# A two-helix minibinder on the glycine-rich loops of a DUF2807 protein

Let's begin with a methionine. It sits in a loop of our target, followed by two glycines: a long, greasy side chain beside almost bare backbone. The target is a DUF2807 domain-containing protein from Euryhalocaulis, possibly just one domain of it, and similar glycine-rich loops repeat across the site.

Here is the target: MKTKLLLAAAAGVLLSGTANAQDGDLLPLGSFDSLDVGGQFELEVTVGPEASVRIDASDKDADELSIEVKNGELDIDQRARFLGRTRSLDARITVTMPSLEEAEFSRGIDAAVSGDFTAPLEIDVSTGALVSFQGTCDSLSLDVSTGGELEARGLECREVSADASTGGVAELYASERFSGDASMGGVLDVYGDPASFDAESSMGGDVTRHR

And here is our starting binder, 64 residues long: MTPQEKFLIIQGRLLERMGERLVKFGKEIIAEPDEKKKKEMIKKFNEMDKEKNDFLQWILNSID

Backbone model:
């Protein structure tokens, strides 16, 4: 039976450099409040008091991951294989971070995010990413495109501004104010019964207000 | 279910939804009486169709 191990960060490449992913890795501490994640694996993010990154994967799958903290942003990316091809990994990455202000999810990522978001939150979901958010939020700015899907009925925001395009889909909760645009097949489903509701749709898009 | 099987099911559903939205857009174009606006909509329809095809190509390059 293979035991999952937490590995100390490799000496000499810590803190400001790129670390190669390892099964059960505990990456070097670096301050980050932003995420950029793309690739065919599972991600779980929790807002909590200590920053950490844990990788649960075989050595082979972990070798296809690139993880870097740069300019306050945690970048998790999947390396292209021969001829630019990629494959689905049997990998799960678990992130804890004190706060989240900006996040980009793309290229087939399957992500779940939870927390109480007191700073303005910016989310971009694209290229077949499937993302869920849960918790509370003061203000959300969303862009969902290229077949991306955000499931955020459980993220209870006060104000939401959203743009859905190119087949992007989002379910959202706004308690006071919603504004948004759904175009090029974009779909926005809005819950929370906000008193201020300003929406446009065109080019096969839809915005639906749910009670 | 394997990770690849899960990926294919998810991406297949997303592609189907994009196709349904193209049909909805096509119906809006057919119903548009202003010929200048209709021509602009057809151009946008072609752009959306290209983006869907690029997305499909990405999916195909993402299968082991």
């Amino acid at each position: 039976m293979k035991t999952k191990l937490l590995l100390a960060a490799a000496a000499g490449v810590l803190l400001s450099g790129t670390a190669n992913a390892q099964d059960g890795d505990l990456l070097p501490l670096g301050s980050f409040d932003s995420l950029d994640v793309g690739g065919q694996f599972e991600l779980e993010v929790t807002v909590g008091p200590e920053a950490s990154v844990r990788i649960d994967a075989s050595d082979k799958d972990a070798d296809e991951l690139s993880i870097e903290v740069k300019n306050g942003e945690l970048d998790i990316d999947q390396r292209a294989r021969f001829l630019g091809r990629t494959r689905s990994l049997d990998a799960r990455i678990t992130v804890t971070m004190p706060s989240l202000e900006e996040a980009e999810f793309s290229r087939g990522i399957d992500a779940a995010v939870s927390g109480d978001f007191t700073a303005p939150l910016e989310i971009d979901v694209s290229t077949g990413a499937l993302v869920s958010f849960q918790g509370t939020c003061d203000s959300l700015s969303l862009d969902v495109s290229t077949g991306g899907e955000l499931e955020a009925r459980g993220l209870e925001c006060r104000e939401v501004s959203a743009d859905a395009s190119t087949g992007g889909v989002a379910e959202l909760y706004a308690s006071e104010r919603f504004s948004g645009d759904a175009s090029m097949g974009g779909v926005l489903d809005v819950y929370g019964d906000p008193a201020s509701f300003d929406a446009e749709s065109s080019m096969g898009g839809d915005v639906t207000r749910h009670r | 279910m394997t990770p690849q099987e899960k990926f294919l099911i998810i991406q297949g559903r997303l592609l189907e939804r994009m196709g349904e939205r193209l049909v909805k857009f096509g119906k809006e174009i057919i119903a548009e009486p202003d010929e200048k606006k209709k021509k602009e909509m057809i151009k946008k329809f072609n752009e959306m169709d290209k983006e869907k095809n690029d997305f499909l190509q990405w999916i195909l390059n993402s299968i082991d």

Every structure and outcome here comes from computation rather than measurement. Each step mutates the running best and is compared with it.

## The Gln40 contact and the methionine loops

We start in the binder's first helix, with leucine in place of Phe7. This is expected to hurt badly. Phe7 rests against the target's Gln40, and with leucine there is no reliable placement of the binder. Perhaps the flat ring provides a fit that a branched side chain cannot.

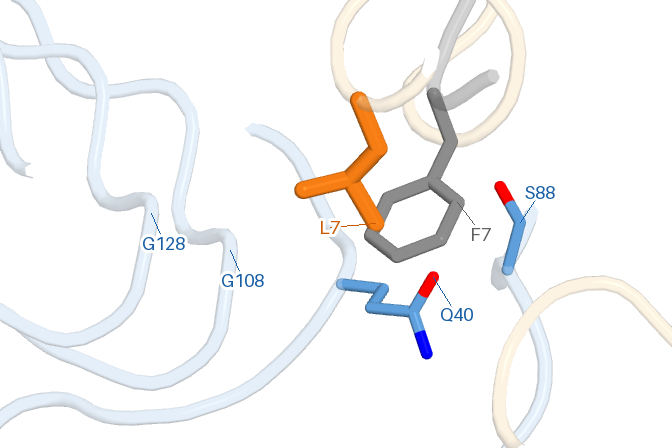
Leucine in place of Phe7 near target Gln40, Ser88, Gly108 and Gly128, with the old side chain gray, the new one orange and target residues blue. Here and below, any dashes link polar atoms that lie close in one sampled model; the text counts only contacts that most of the models share.

Further along that helix, we try serine in place of Phe25. The predicted effect is negative. Either residue touches the target's Met203, but small, polar serine presumably covers it less well. Binder Met41 now reaches Met203, while binder Met48 loses target Gly185.

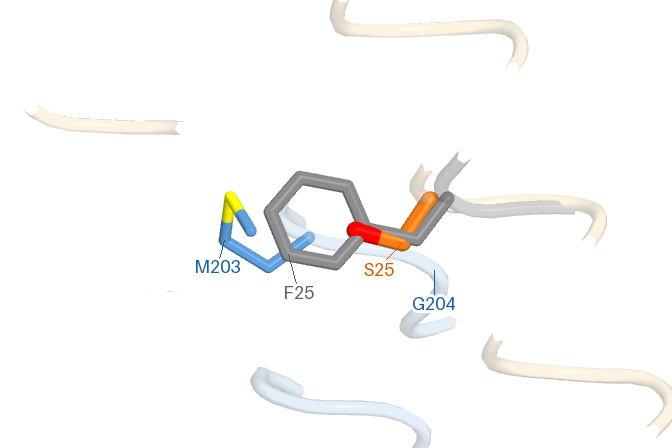
Serine in place of Phe25, beside target Met203 and Gly204.

On the second helix, we put phenylalanine in place of Met48 and lysine in place of Leu56. The pair is expected to help. Phe48 keeps the contacts with target Met184 and Gly185 and adds Thr166, and binder Met18 gains target Thr146 and Gly167. Position 56 has no lasting target contact either way. A ring lying across these loops is a plausible explanation, but we cannot separate the mutations. Both go forward.

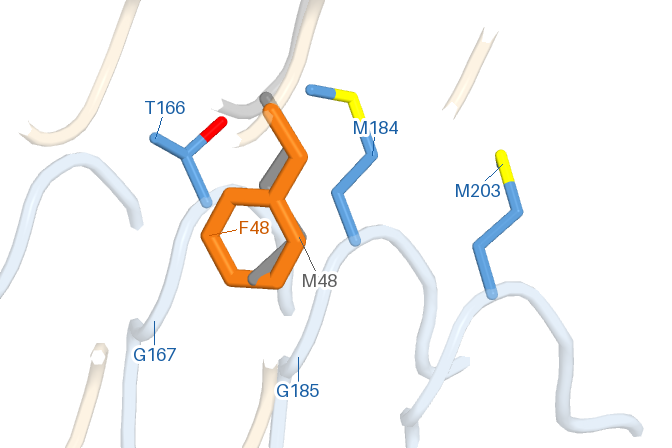
Phenylalanine in place of Met48, among target Thr166, Gly167, Met184, Gly185 and Met203.

## The threonine loops and the first helix

Next comes serine in place of Met18, in the first helix, and it is expected to hurt. Methionine lies against target Thr146, Thr166 and Gly167, whereas serine only grazes Gly167. Binder Phe48 also loses Thr166. Despite new contacts elsewhere, serine seems to offer too little nonpolar surface here.

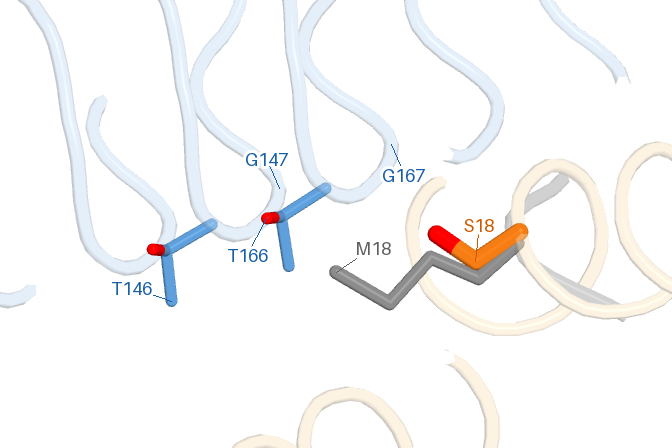
Serine in place of Met18, with target Thr146, Gly147, Thr166 and Gly167.

Now take phenylalanine in place of Met18, together with aspartate in place of Phe55 on the second helix. The predicted effect is strongly negative. In the running best, Phe55 covers target Thr127, Gly128 and Thr146, next to Met18's patch. The variant gives no trustworthy complex, so crowding at 18, a buried charge at 55, or both could be responsible.

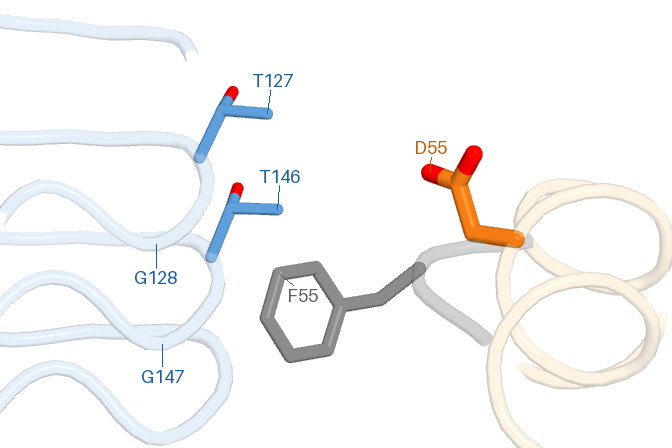
Aspartate in place of Phe55, overlaid on the earlier design's pose, with target Thr127, Gly128, Thr146 and Gly147.

What about lysine in place of Ile9, in the first helix? The predicted effect is positive. Neither side chain keeps contact with the target. Elsewhere, binder Arg13 gains a salt bridge to target Glu149, Ser62 a hydrogen bond to target Gln40, and Pro3 a contact with target Ser88, while binder Met18, Lys24 and Asn61 give up contacts. These trades don't clearly explain the result, though lysine may suit an exposed position better. We keep Lys9.

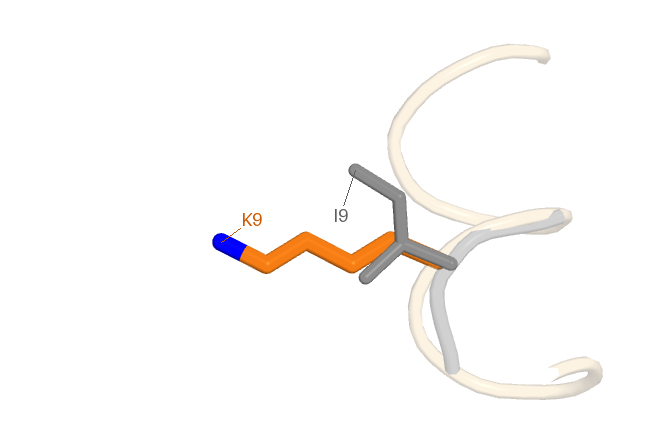
Lysine in place of Ile9, with no target residue near enough to draw.

## Around Gly185 and Gly204

Here we change both helices, with glutamine in place of Arg21 and tyrosine in place of Glu47. The predicted effect is neutral. Arg21 touches target Gly185 and Val187 and hydrogen-bonds to the Gly204 backbone; glutamine touches Gly167 and Gly185 and bonds to the latter's backbone. Tyrosine settles against target Met184, which glutamate hardly reaches, but binder Glu51 loses its hydrogen bond to target Thr166. Gains and losses may cancel, and neither mutation is kept.

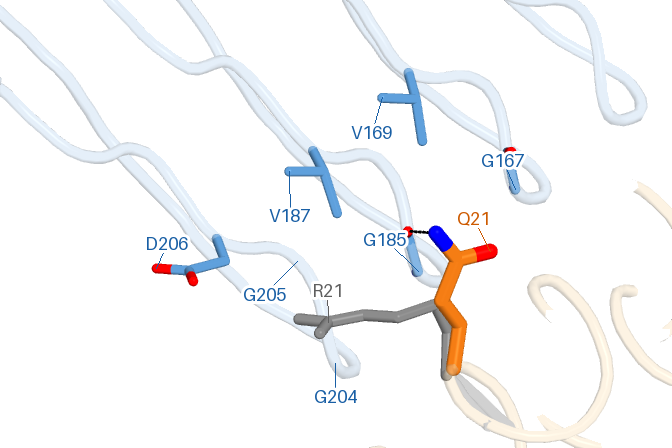
Glutamine in place of Arg21, with target residues including Gly167, Gly185, Val187 and Gly204.

The next step puts proline in place of Met18 and asparagine in place of Lys24. This is expected to hurt severely. Beforehand, Met18 meets target Thr146 and Gly167, and Lys24 meets target Gly204; afterwards, the binder's position is uncertain. Proline lacks the backbone hydrogen a helix needs, so it is the likelier cause, although it isn't tested alone.

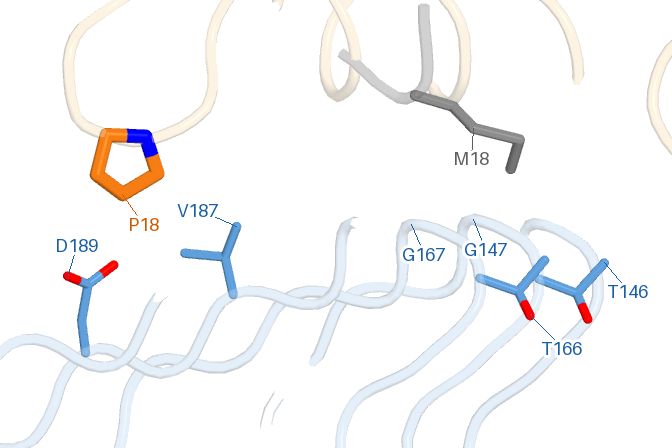
Proline in place of Met18, overlaid on the earlier design's pose, with target residues including Thr146, Gly147, Thr166 and Gly167.

## The charged edges and the binder's loops

At the binder's tail, arginine in place of Asp64 is expected to make little difference. A salt bridge with target Arg81 gives way to a positive charge near target Arg85. That sounds costly, but a chain end may be mobile enough to tolerate it. Asp64 stays.

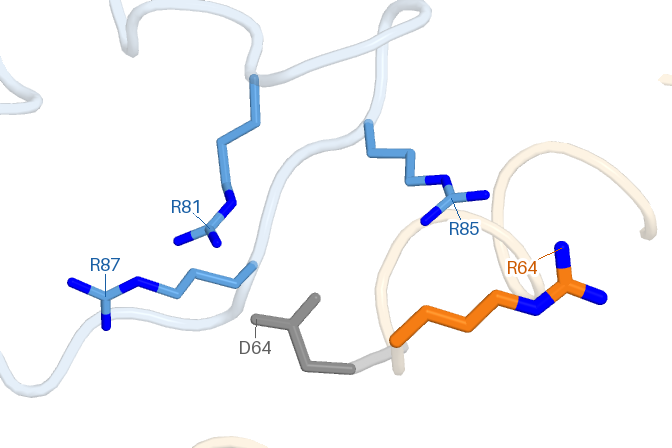
Arginine in place of Asp64, near target Arg81, Arg85 and Arg87.

Back in the first helix, we try lysine in place of Pro3 and proline in place of Arg13. The predicted effect is large and negative. Pro3 nestles against target Ser88, Leu89 and Asp90, and lysine retains only Ser88. Position 13 loses its salt bridge to target Glu149, and binder Lys6 loses its bridges to target Glu42 and Asp110. A mid-helix proline may distort this stretch, but either mutation could contribute.

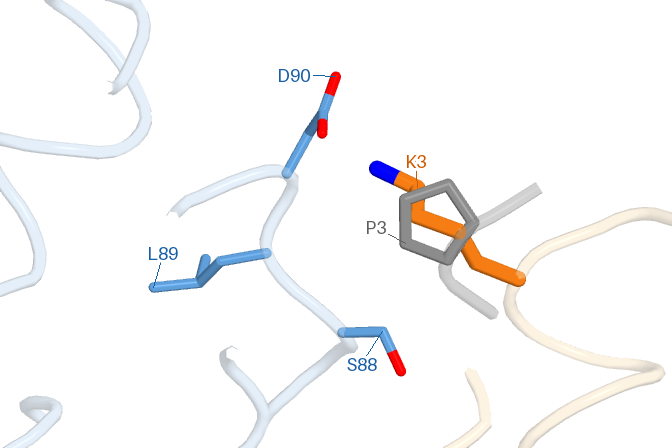
Lysine in place of Pro3, beside target Ser88, Leu89 and Asp90.

In the loop between the helices, lysine in place of Pro33 has a neutral predicted effect. Neither residue engages the target, which probably explains why. The running best stands.

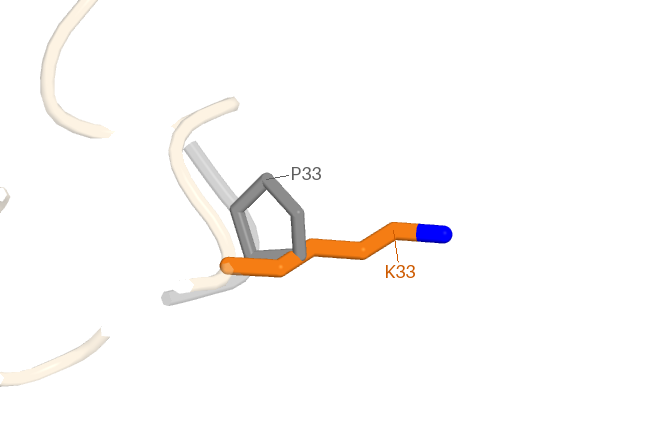
Lysine in place of Pro33, with no target residue within drawing distance.

## Around Gly128 and Gly147

Consider arginine in place of Ile10, in the first helix. It is expected to hurt. Isoleucine makes a hydrophobic contact with target Leu130. Arginine still touches Leu130 and adds hydrogen bonds to the backbone of Gly108 and Gly128. However, binder Lys6 loses its salt bridges to target Glu42 and Asp110, and binder Met18 loses target Gly167. The new bonds apparently don't repay what they displace.

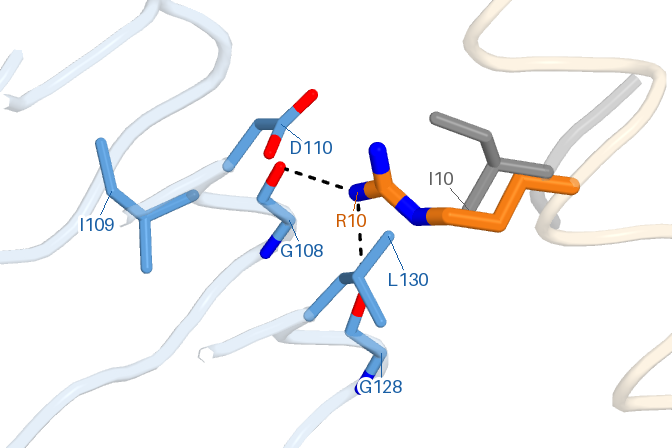
Arginine in place of Ile10, with target Gly108, Ile109, Asp110, Gly128 and Leu130.

Across on the second helix, we put glutamate in place of Phe55. The predicted effect is sharply negative. The ring lies over target Thr127 and Gly128, and with glutamate no dependable bound arrangement emerges. This mutation comes alone and agrees with the earlier aspartate variant, suggesting that the patch suits a nonpolar face much better than an acid.

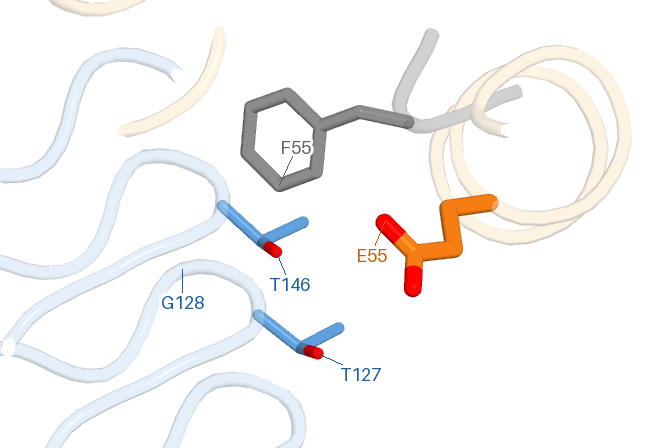
Glutamate in place of Phe55, overlaid on the earlier design's pose, with target Thr127, Gly128 and Thr146.

Then comes threonine in place of Met18, which is expected neither to help nor to hurt. It keeps target Gly167 and loses Thr146, while binder Phe55 shifts from target Thr127 to Gly147. Recall serine: threonine's extra methyl group may supply just enough packing, though the running best has changed since then. We stay with methionine.

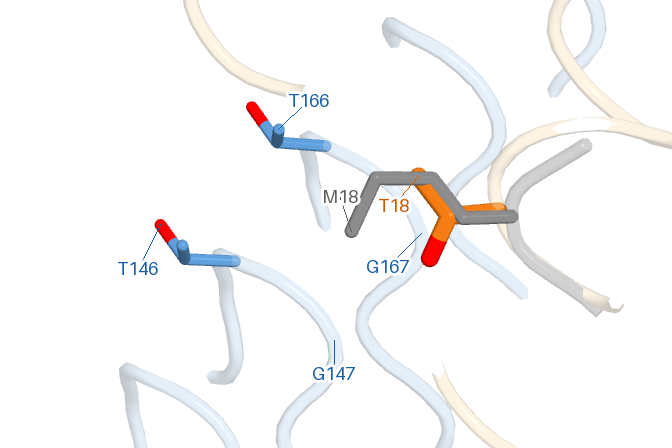
Threonine in place of Met18, facing target Thr146, Gly147, Thr166 and Gly167.

One helical turn away, we try alanine in place of Leu14. This is expected to help. Leucine touches target Gly128 and Glu149, while alanine sits against Gly147. Binder Met18 loses target Gly167, but binder Lys24, Glu28 and Asn61 gain hydrogen bonds to the backbone of target Gly205, Met203 and Thr86, respectively. A smaller side chain may let the binder seat better along the loops. We keep Ala14.

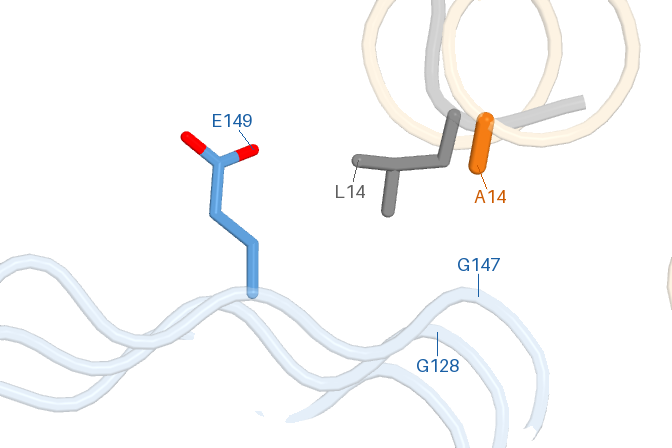
Alanine in place of Leu14, near target Gly128, Gly147 and Glu149.

## The whole interface

Our best design overall carries Lys9, Ala14, Phe48 and Lys56. Relative to the start, their combined predicted effect is strongly positive, and the interface is modelled with confidence.

Here is its sequence: MTPQEKFLKIQGRALERMGERLVKFGKEIIAEPDEKKKKEMIKKFNEFDKEKNDFKQWILNSID

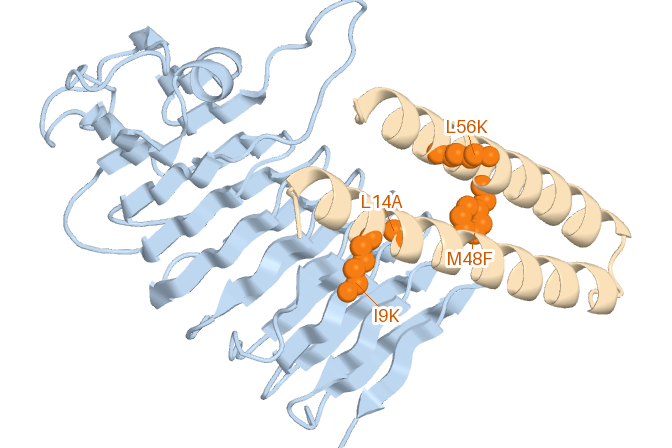
The final complex, with the target pale blue, the binder pale orange and the side chains that differ from the start as orange spheres.

So what does this target want? The predictions favor aromatic rings on the binder: Phe7 against target Gln40, Phe25 against Met203, and Phe55 over Thr127 and Gly128. Phe48 by target Met184 fits that pattern, although it shares its credit with Lys56. Between the rings, they favor hydrophobic isoleucine at binder position 10, small alanine at 14, and some nonpolar surface at 18, from methionine or threonine. Away from the contacts, they prefer lysine to isoleucine at 9.

The favored design also pairs binder Lys6 with target Glu42 and Asp110, and uses Gln11, Arg21, Lys24 and Glu28 to hydrogen-bond to the backbone of the target's loops. The predictions argue against leucine at 7, arginine at 10, serine at 18 or 25, an acid at 55 and, probably, proline in the middle of the first helix.